The starting design was an 80-residue helical minibinder that laid its second and third helices against the divalent-cation tolerance protein CutA from Candidatus Woesearchaeota.

Target sequence: MLALYIPCKDKEEAQRISMDLLKKKLIACSNIIPATSIYLWEGKIEESDEQIIIAKTLKEKYDAIEKEVALLHSYDCPCITALKIEKINKKYLDWLKKTIGD

Starting binder: NSGTERRLREMLRIVRRGAREIRAARNEEEARALLIRRLAQISALAETSEDRRDAAEARRGLKEARGEYLDRLFAEWLNQ

Computed backbone of the complex, before any changes:
Amino acid sequence: MLALYIPCKDKEEAQRISMDLLKKKLIACSNIIPATSIYLWEGKIEESDEQIIIAKTLKEKYDAIEKEVALLHSYDCPCITALKIEKINKKYLDWLKKTIGD
Amino acid sequence: NSGTERRLREMLRIVRRGAREIRAARNEEEARALLIRRLAQISALAETSEDRRDAAEARRGLKEARGEYLDRLFAEWLNQ
Repeated sequence: MLALYIPCKDKEEAQRISMDLLKKKLIACSNIIPATSIYLWEGKIEESDEQIIIAKTLKEKYDAIEKEVALLHSYDCPCITALKIEKINKKYLDWLKKTIGD
Repeated sequence: NSGTERRLREMLRIVRRGAREIRAARNEEEARALLIRRLAQISALAETSEDRRDAAEARRGLKEARGEYLDRLFAEWLNQ
């Protein structure tokens, strides 16, 4: 089971990507969290306000999610990070598999 | 240079036509397929580093058109 971390340029983009992934049952849920991002870009340190998607999904969904995000994300090189979930309560896992499984 | 300008004009023509096609798509699957096709056309025009920057901006414009299409669909879905 995976948690996804996908920075977006603003809330409109994060909502749009979340809705597309939810409709296609590629993710079970999405949290959208404001963040101040500081990063290296073209030899300089940049700072921006971003909106971070935290989503939960199944391992087999990652490749399809990456493709969909690439088709919607305003960045040419978006960050689409998958984190392995070490532990999760059984009732939540059962719900997730029922919701986006198959 | 004149090569760069010609390639940029062609990219912009593809964006304008592609955005109209996507807005008029019959369904989400058609809009997605149109986007993929037009993204590939833009990418194929890039020969130089300057072209690649122009292509990235052009691709962003097409992705925005599809995003706007999806926003309209999702607005209806959320109101049910």

Binder helix 2 covered target L71, with salt bridges to target K24 and E68 alongside. Helix 3 ran from the target's H73–D76 loop, past L72, to the target helix bearing R16, M19, D20 and K23. All structures and changes in binding were computed, not measured. Each variant was made from the best design so far, called the reference, and compared with it.

## Variant 1: E28F/R59Q

Binder E28 formed a salt bridge with target K24, and binder R59 another with target D76. With E28F/R59Q included, the binder was predicted to fall far short of the reference. It could not be placed reliably on the target. Losing two charge pairs was a plausible cause, though their effects could not be separated.

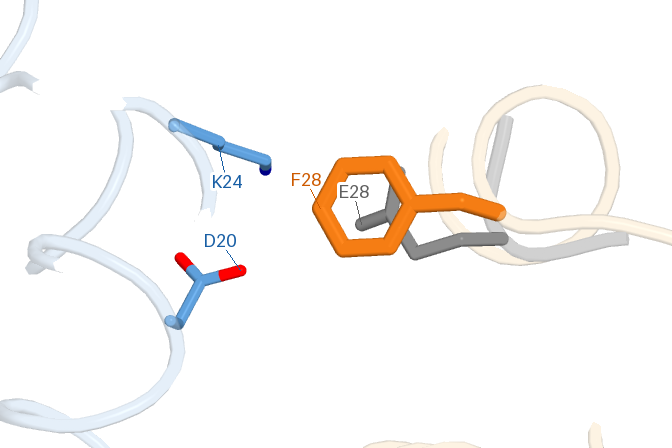
E28F overlaid on the earlier pose, with the old side chain gray, the new one orange, and target D20 and K24 blue. Here and below, any dashes link polar atoms that lie close in one sampled model; the description keeps to bonds found in a majority of the models.

## Variant 2: K63L

Binder K63, on helix 3, hydrogen-bonded to the backbone of target A70 and H73 and leaned on target L71. The prediction for K63L was far worse binding. No dependable pose emerged. Leucine offered a hydrophobic surface but no side-chain donor, suggesting that the backbone hydrogen bonds mattered.

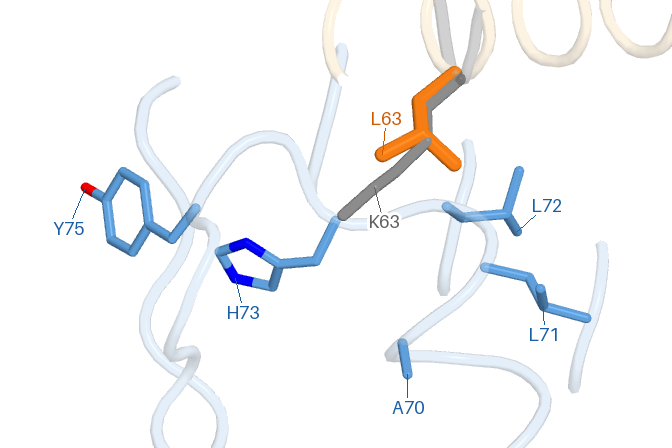
K63L overlaid on the earlier pose, with target A70, L71, L72, H73 and Y75.

## Variant 3: K63E

K63E reversed the charge of the same lysine, which reached the target backbone where a helix ended. The computed consequence for complex formation was a large loss, with the binder's placement uncertain. Exposed carbonyls at a helix end favor a positive donor, which would explain why neither glutamate nor leucine served.

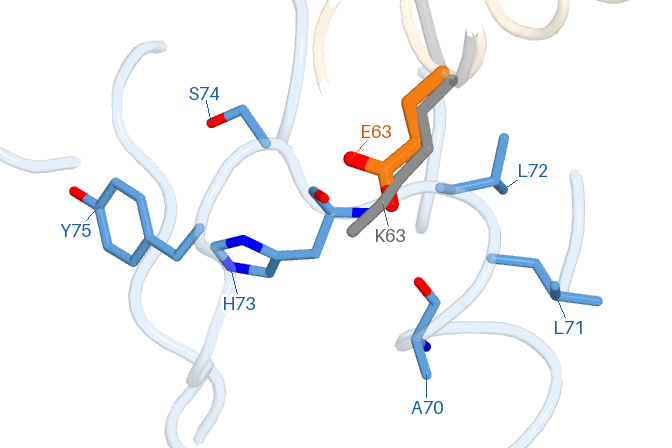
K63E overlaid on the earlier pose, with target A70 through Y75.

## Variant 4: F74L

Binder F74, late in helix 3, lay across target M19, D20 and K23. Carrying F74L, the binder was expected to underperform the reference. Leucine kept only the M19 contact, probably because it lacked the ring's breadth and reach.

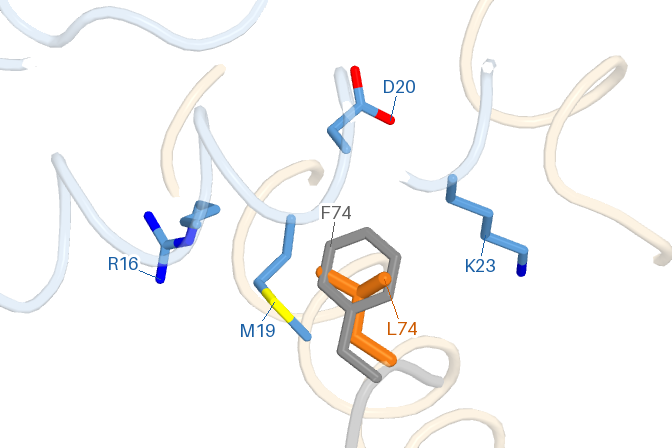
F74L beside target R16, M19, D20 and K23.

## Variant 5: L35Y/L39F

On helix 2, binder L35 rested against target L71, while binder L39 only grazed it. For L35Y/L39F, the modelled verdict was far worse. No trustworthy arrangement was found. Two aromatic rings may have crowded the space around target L71 or disturbed the binder's own packing.

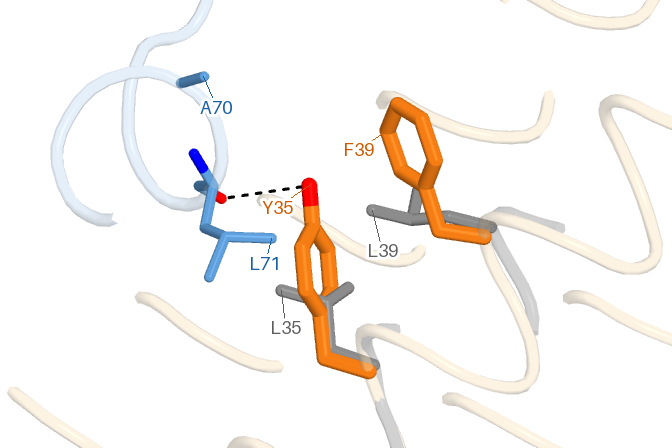
L35Y/L39F beside target A70 and L71.

## Variant 6: R66Y

Binder R66 paired with target E68 and touched L72, but sat near the target's positive K24. R66Y made little difference to predicted binding and was not kept. Tyrosine still met target L72, while binder W77 lost contact with target M19. Relief from repulsion may have offset the lost salt bridge.

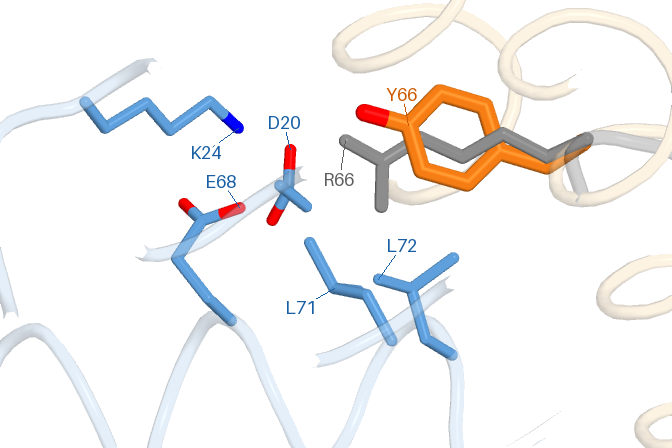
R66Y among target D20, K24, E68, L71 and L72.

## Variant 7: E64Q

Binder E64 formed a salt bridge with target R16. With E64Q, the binder was predicted to track the reference closely, so the reference stood. Glutamine only brushed R16. Binder R66 also left target L72, and binder E28 no longer sat close to target E68. The bridge seemed dispensable, perhaps because binder D71 also paired with R16.

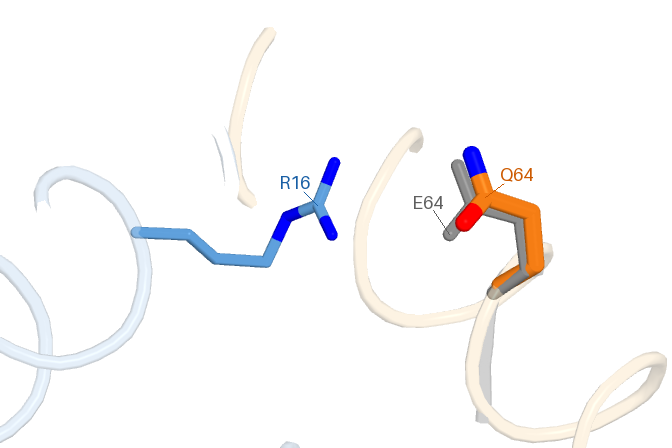
E64Q beside target R16.

## Variant 8: R32H/L78N

Binder R32 bridged to target E68 and lay against L71, while binder L78 touched target M19. The computed call on R32H/L78N was far worse, and the complex had no reliable geometry. Histidine, shorter and mostly neutral, probably could not replace arginine, but the polar asparagine may also have contributed.

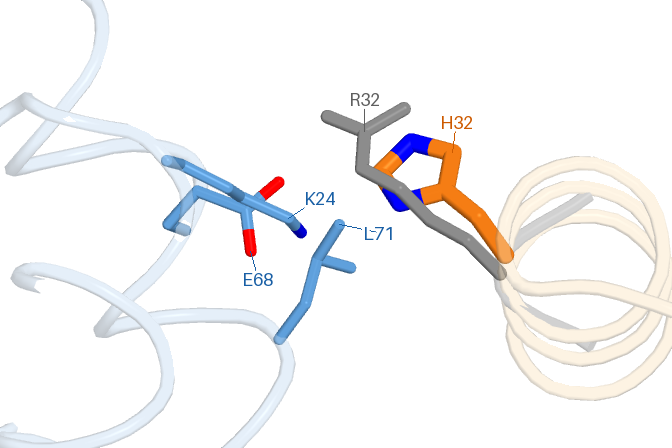
R32H beside target K24, E68 and L71.

## Variant 9: E28H/L70I

Binder E28 paired with target K24, and binder L70 nestled against target L72. The predicted effect of E28H/L70I was a large loss of binding. The model settled on no clear pose. The missing negative charge could have been responsible, as could isoleucine's branching near the helix backbone.

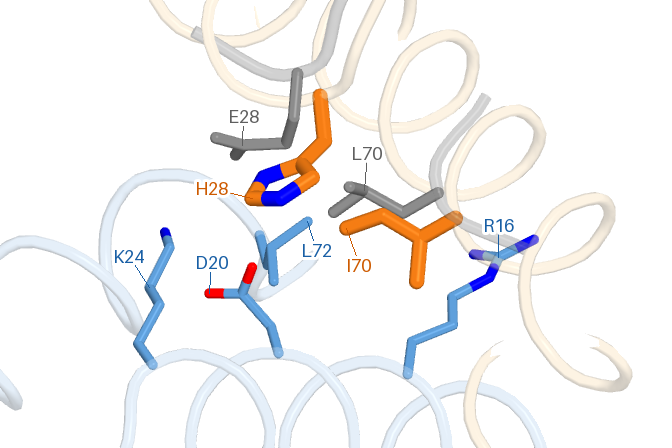
E28H/L70I with target R16, D20, K24 and L72.

## Variant 10: I36S

Binder I36 was part of the helix 2 cluster around target L71. With I36S in place, the binder was expected to trail the reference. Serine scarcely reached L71, suggesting that this target leucine needed a substantial hydrophobic neighbor to shield it from water.

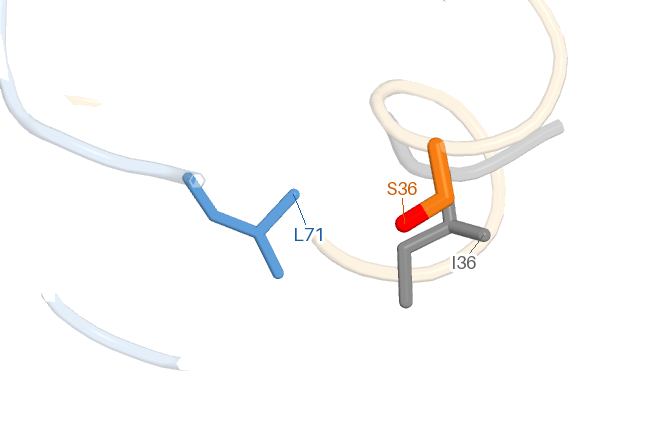
I36S beside target L71.

## Variant 11: E28G/L35D

Binder E28 and L35 met target K24 and L71, respectively. For E28G/L35D, the prediction was far worse. The binder's position could not be established. Glycine tends to destabilize helices, and burying aspartate against leucine is costly, so either mutation could have done the damage.

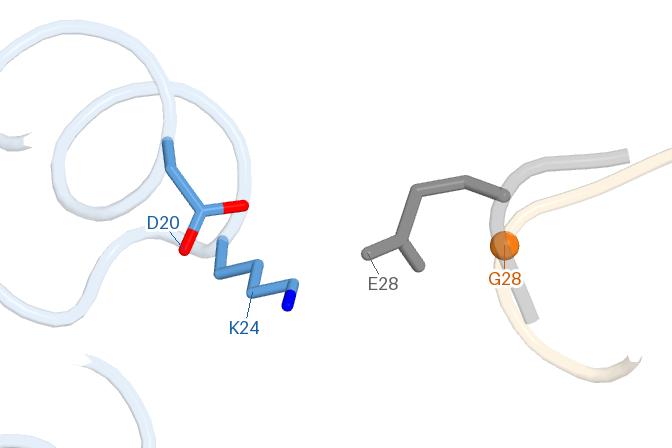
E28G overlaid on the earlier pose, with target D20 and K24.

## Variant 12: L39P/D71K

Binder L39 lay at the fringe of target L71, and binder D71 paired with target R16 near target E12. L39P/D71K brought a large computed loss in complex formation and left no credible pose. Proline may have broken helix 2, while lysine would have faced R16 with a like charge.

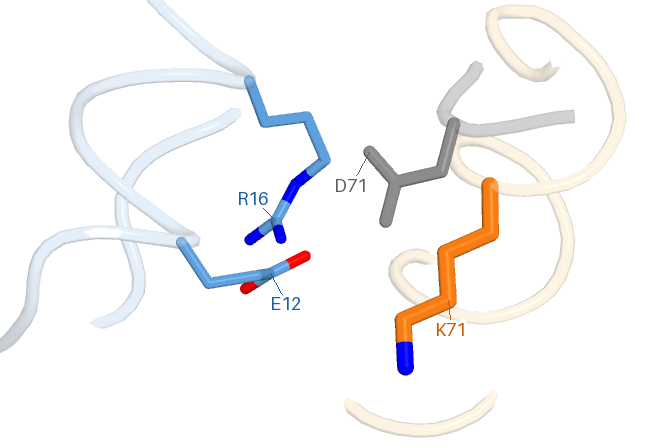
D71K beside target E12 and R16.

## Variant 13: R59Q/E64N

Binder R59 and E64 made salt bridges to target D76 and R16, respectively. Bearing R59Q/E64N, the binder was predicted to lag far behind the reference, and its placement was unresolved. Both variants containing R59Q had fared badly while E64Q was tolerated, which cast suspicion on losing R59. However, R59Q was never tested alone, and asparagine suits helices less well than glutamine.

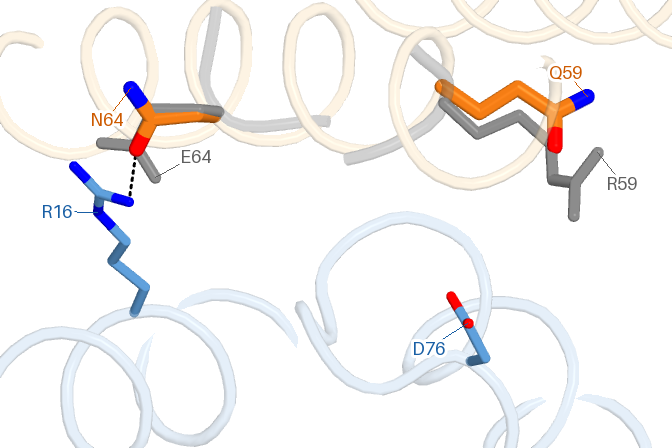
R59Q/E64N with target R16 and D76.

## Variant 14: F74Y

F74Y added a hydroxyl to the binder ring that spanned target M19, D20 and K23. The modelled verdict was better, and this variant became the reference. Tyrosine preserved those contacts and hydrogen-bonded to D20, although binder R66 lost touch with target L72. Taken with F74L, this suggested that the site rewarded a broad ring, especially one with a donor for the nearby carboxylate.

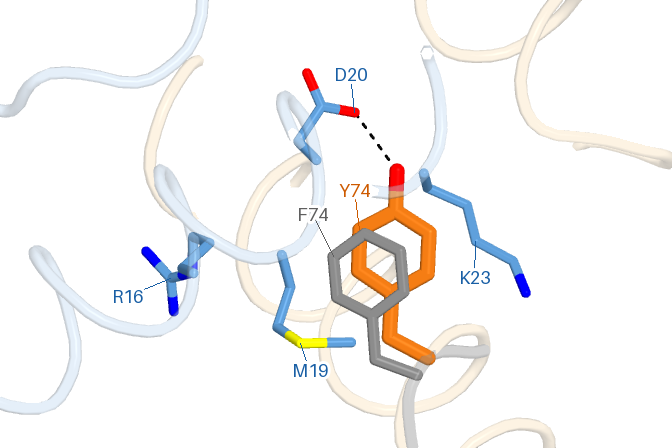
F74Y beside target R16, M19, D20 and K23.

## Variant 15: E28D/L78W

Binder E28 bridged to target K24 near the target's acidic D20 and E68, and binder L78 contacted target M19. The predicted consequence of E28D/L78W was a gain, so both mutations joined F74Y in the reference.

Aspartate kept the same charged neighbors, while tryptophan made no persistent target contact. Elsewhere, binder R66 gained a salt bridge with target E68, binder L70 reached target D20, and binder R32 was no longer close to target K24. A subtle resettling may have helped, but the mutated residues' own contacts did not explain the gain, and neither could be credited alone.

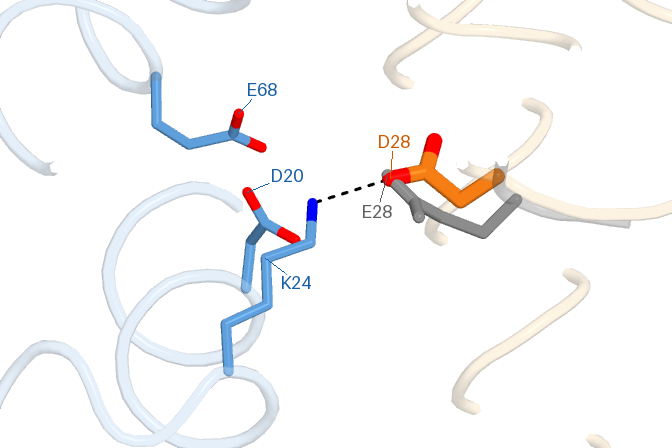
E28D beside target D20, K24 and E68.

## Variant 16: A19S

Binder A19 sat on helix 1, with no lasting target contact. With A19S included, the binder was expected to roughly match the reference, and the mutation was not kept. Serine also stayed clear of the target, which probably explained the indifference.

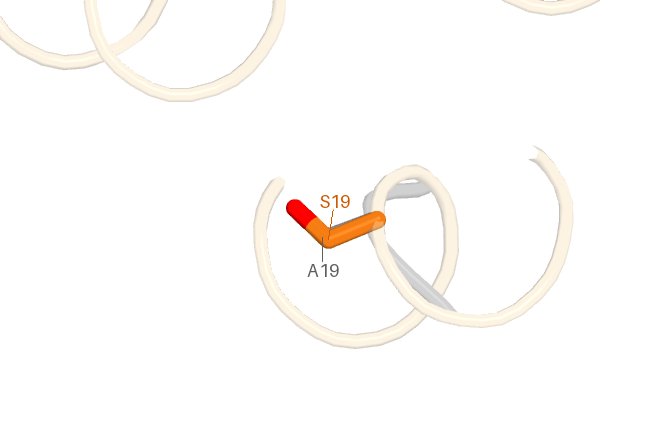
A19S, with no target residue near enough to be drawn.

## Variant 17: A56V/R66Y

Binder A56 touched target D76, and binder R66 paired with target E68 near K24. The computed call on A56V/R66Y was worse, leaving the reference unchanged. Valine still touched D76, and tyrosine traded the salt bridge for contact with target L72. Binder R32 again approached target K24, while binder D28 was no longer near target E68. Since R66Y alone had been neutral, valine may have fitted poorly, or arginine may have mattered more in this newer reference.

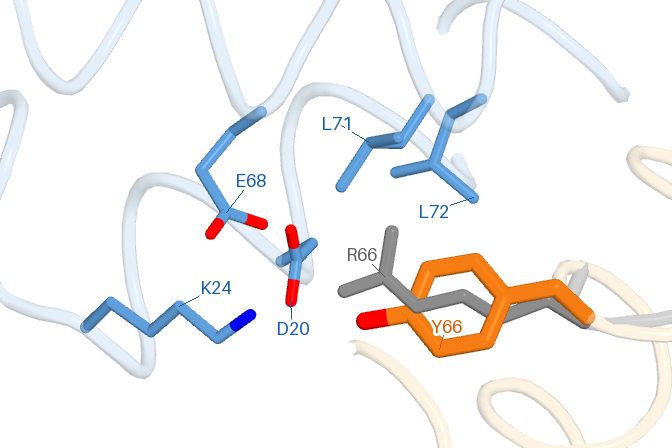
R66Y among target D20, K24, E68, L71 and L72.

## The final design

The best design overall was variant 15, carrying E28D/F74Y/L78W, and its predicted binding was far better than that of the starting design.

Final binder: NSGTERRLREMLRIVRRGAREIRAARNDEEARALLIRRLAQISALAETSEDRRDAAEARRGLKEARGEYLDRLYAEWWNQ

Its interface was modelled with confidence. Binder K63 now hydrogen-bonded to the backbone of target Y75 as well as A70 and H73, binder R60 bonded to the backbone of target S74, and binder W77 rested against target K23.

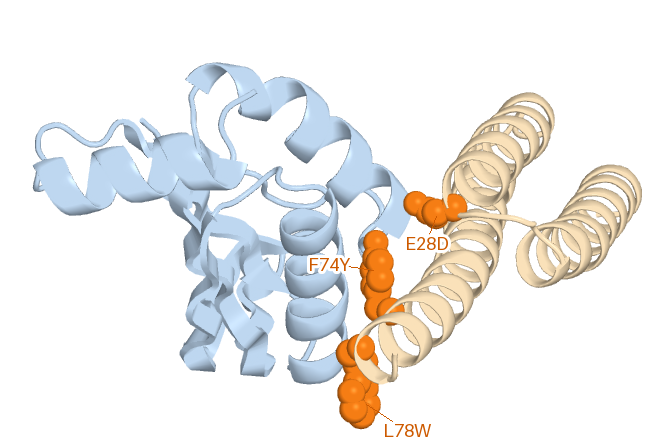
The final complex, with the target pale blue, the binder pale orange, and the E28D/F74Y/L78W side chains as orange spheres.

## What the target wanted

The predictions most clearly favored three binder features, each supported by single mutations: lysine at 63 to donate hydrogen bonds to the target backbone, a sizeable hydrophobic residue at 36 to cover target L71, and tyrosine at 74 to span target M19 and K23 while bonding to D20.

Less directly, paired mutations favored keeping leucines at binder positions 35, 39 and 70, and perhaps alanine at 56. They also favored complementary charges: acids at binder 28 and 71 facing target K24 and R16, and arginines at binder 32 and 59 facing target E68 and D76. Binder positions 19, 64 and 66 each tolerated the lone substitution tried. The changes to avoid, by these predictions, were removing the donor at 63, shrinking the ring at 74, stripping several salt bridges at once, putting helix breakers in helix 2, and surrounding target L71 with small polar, acidic or oversized side chains.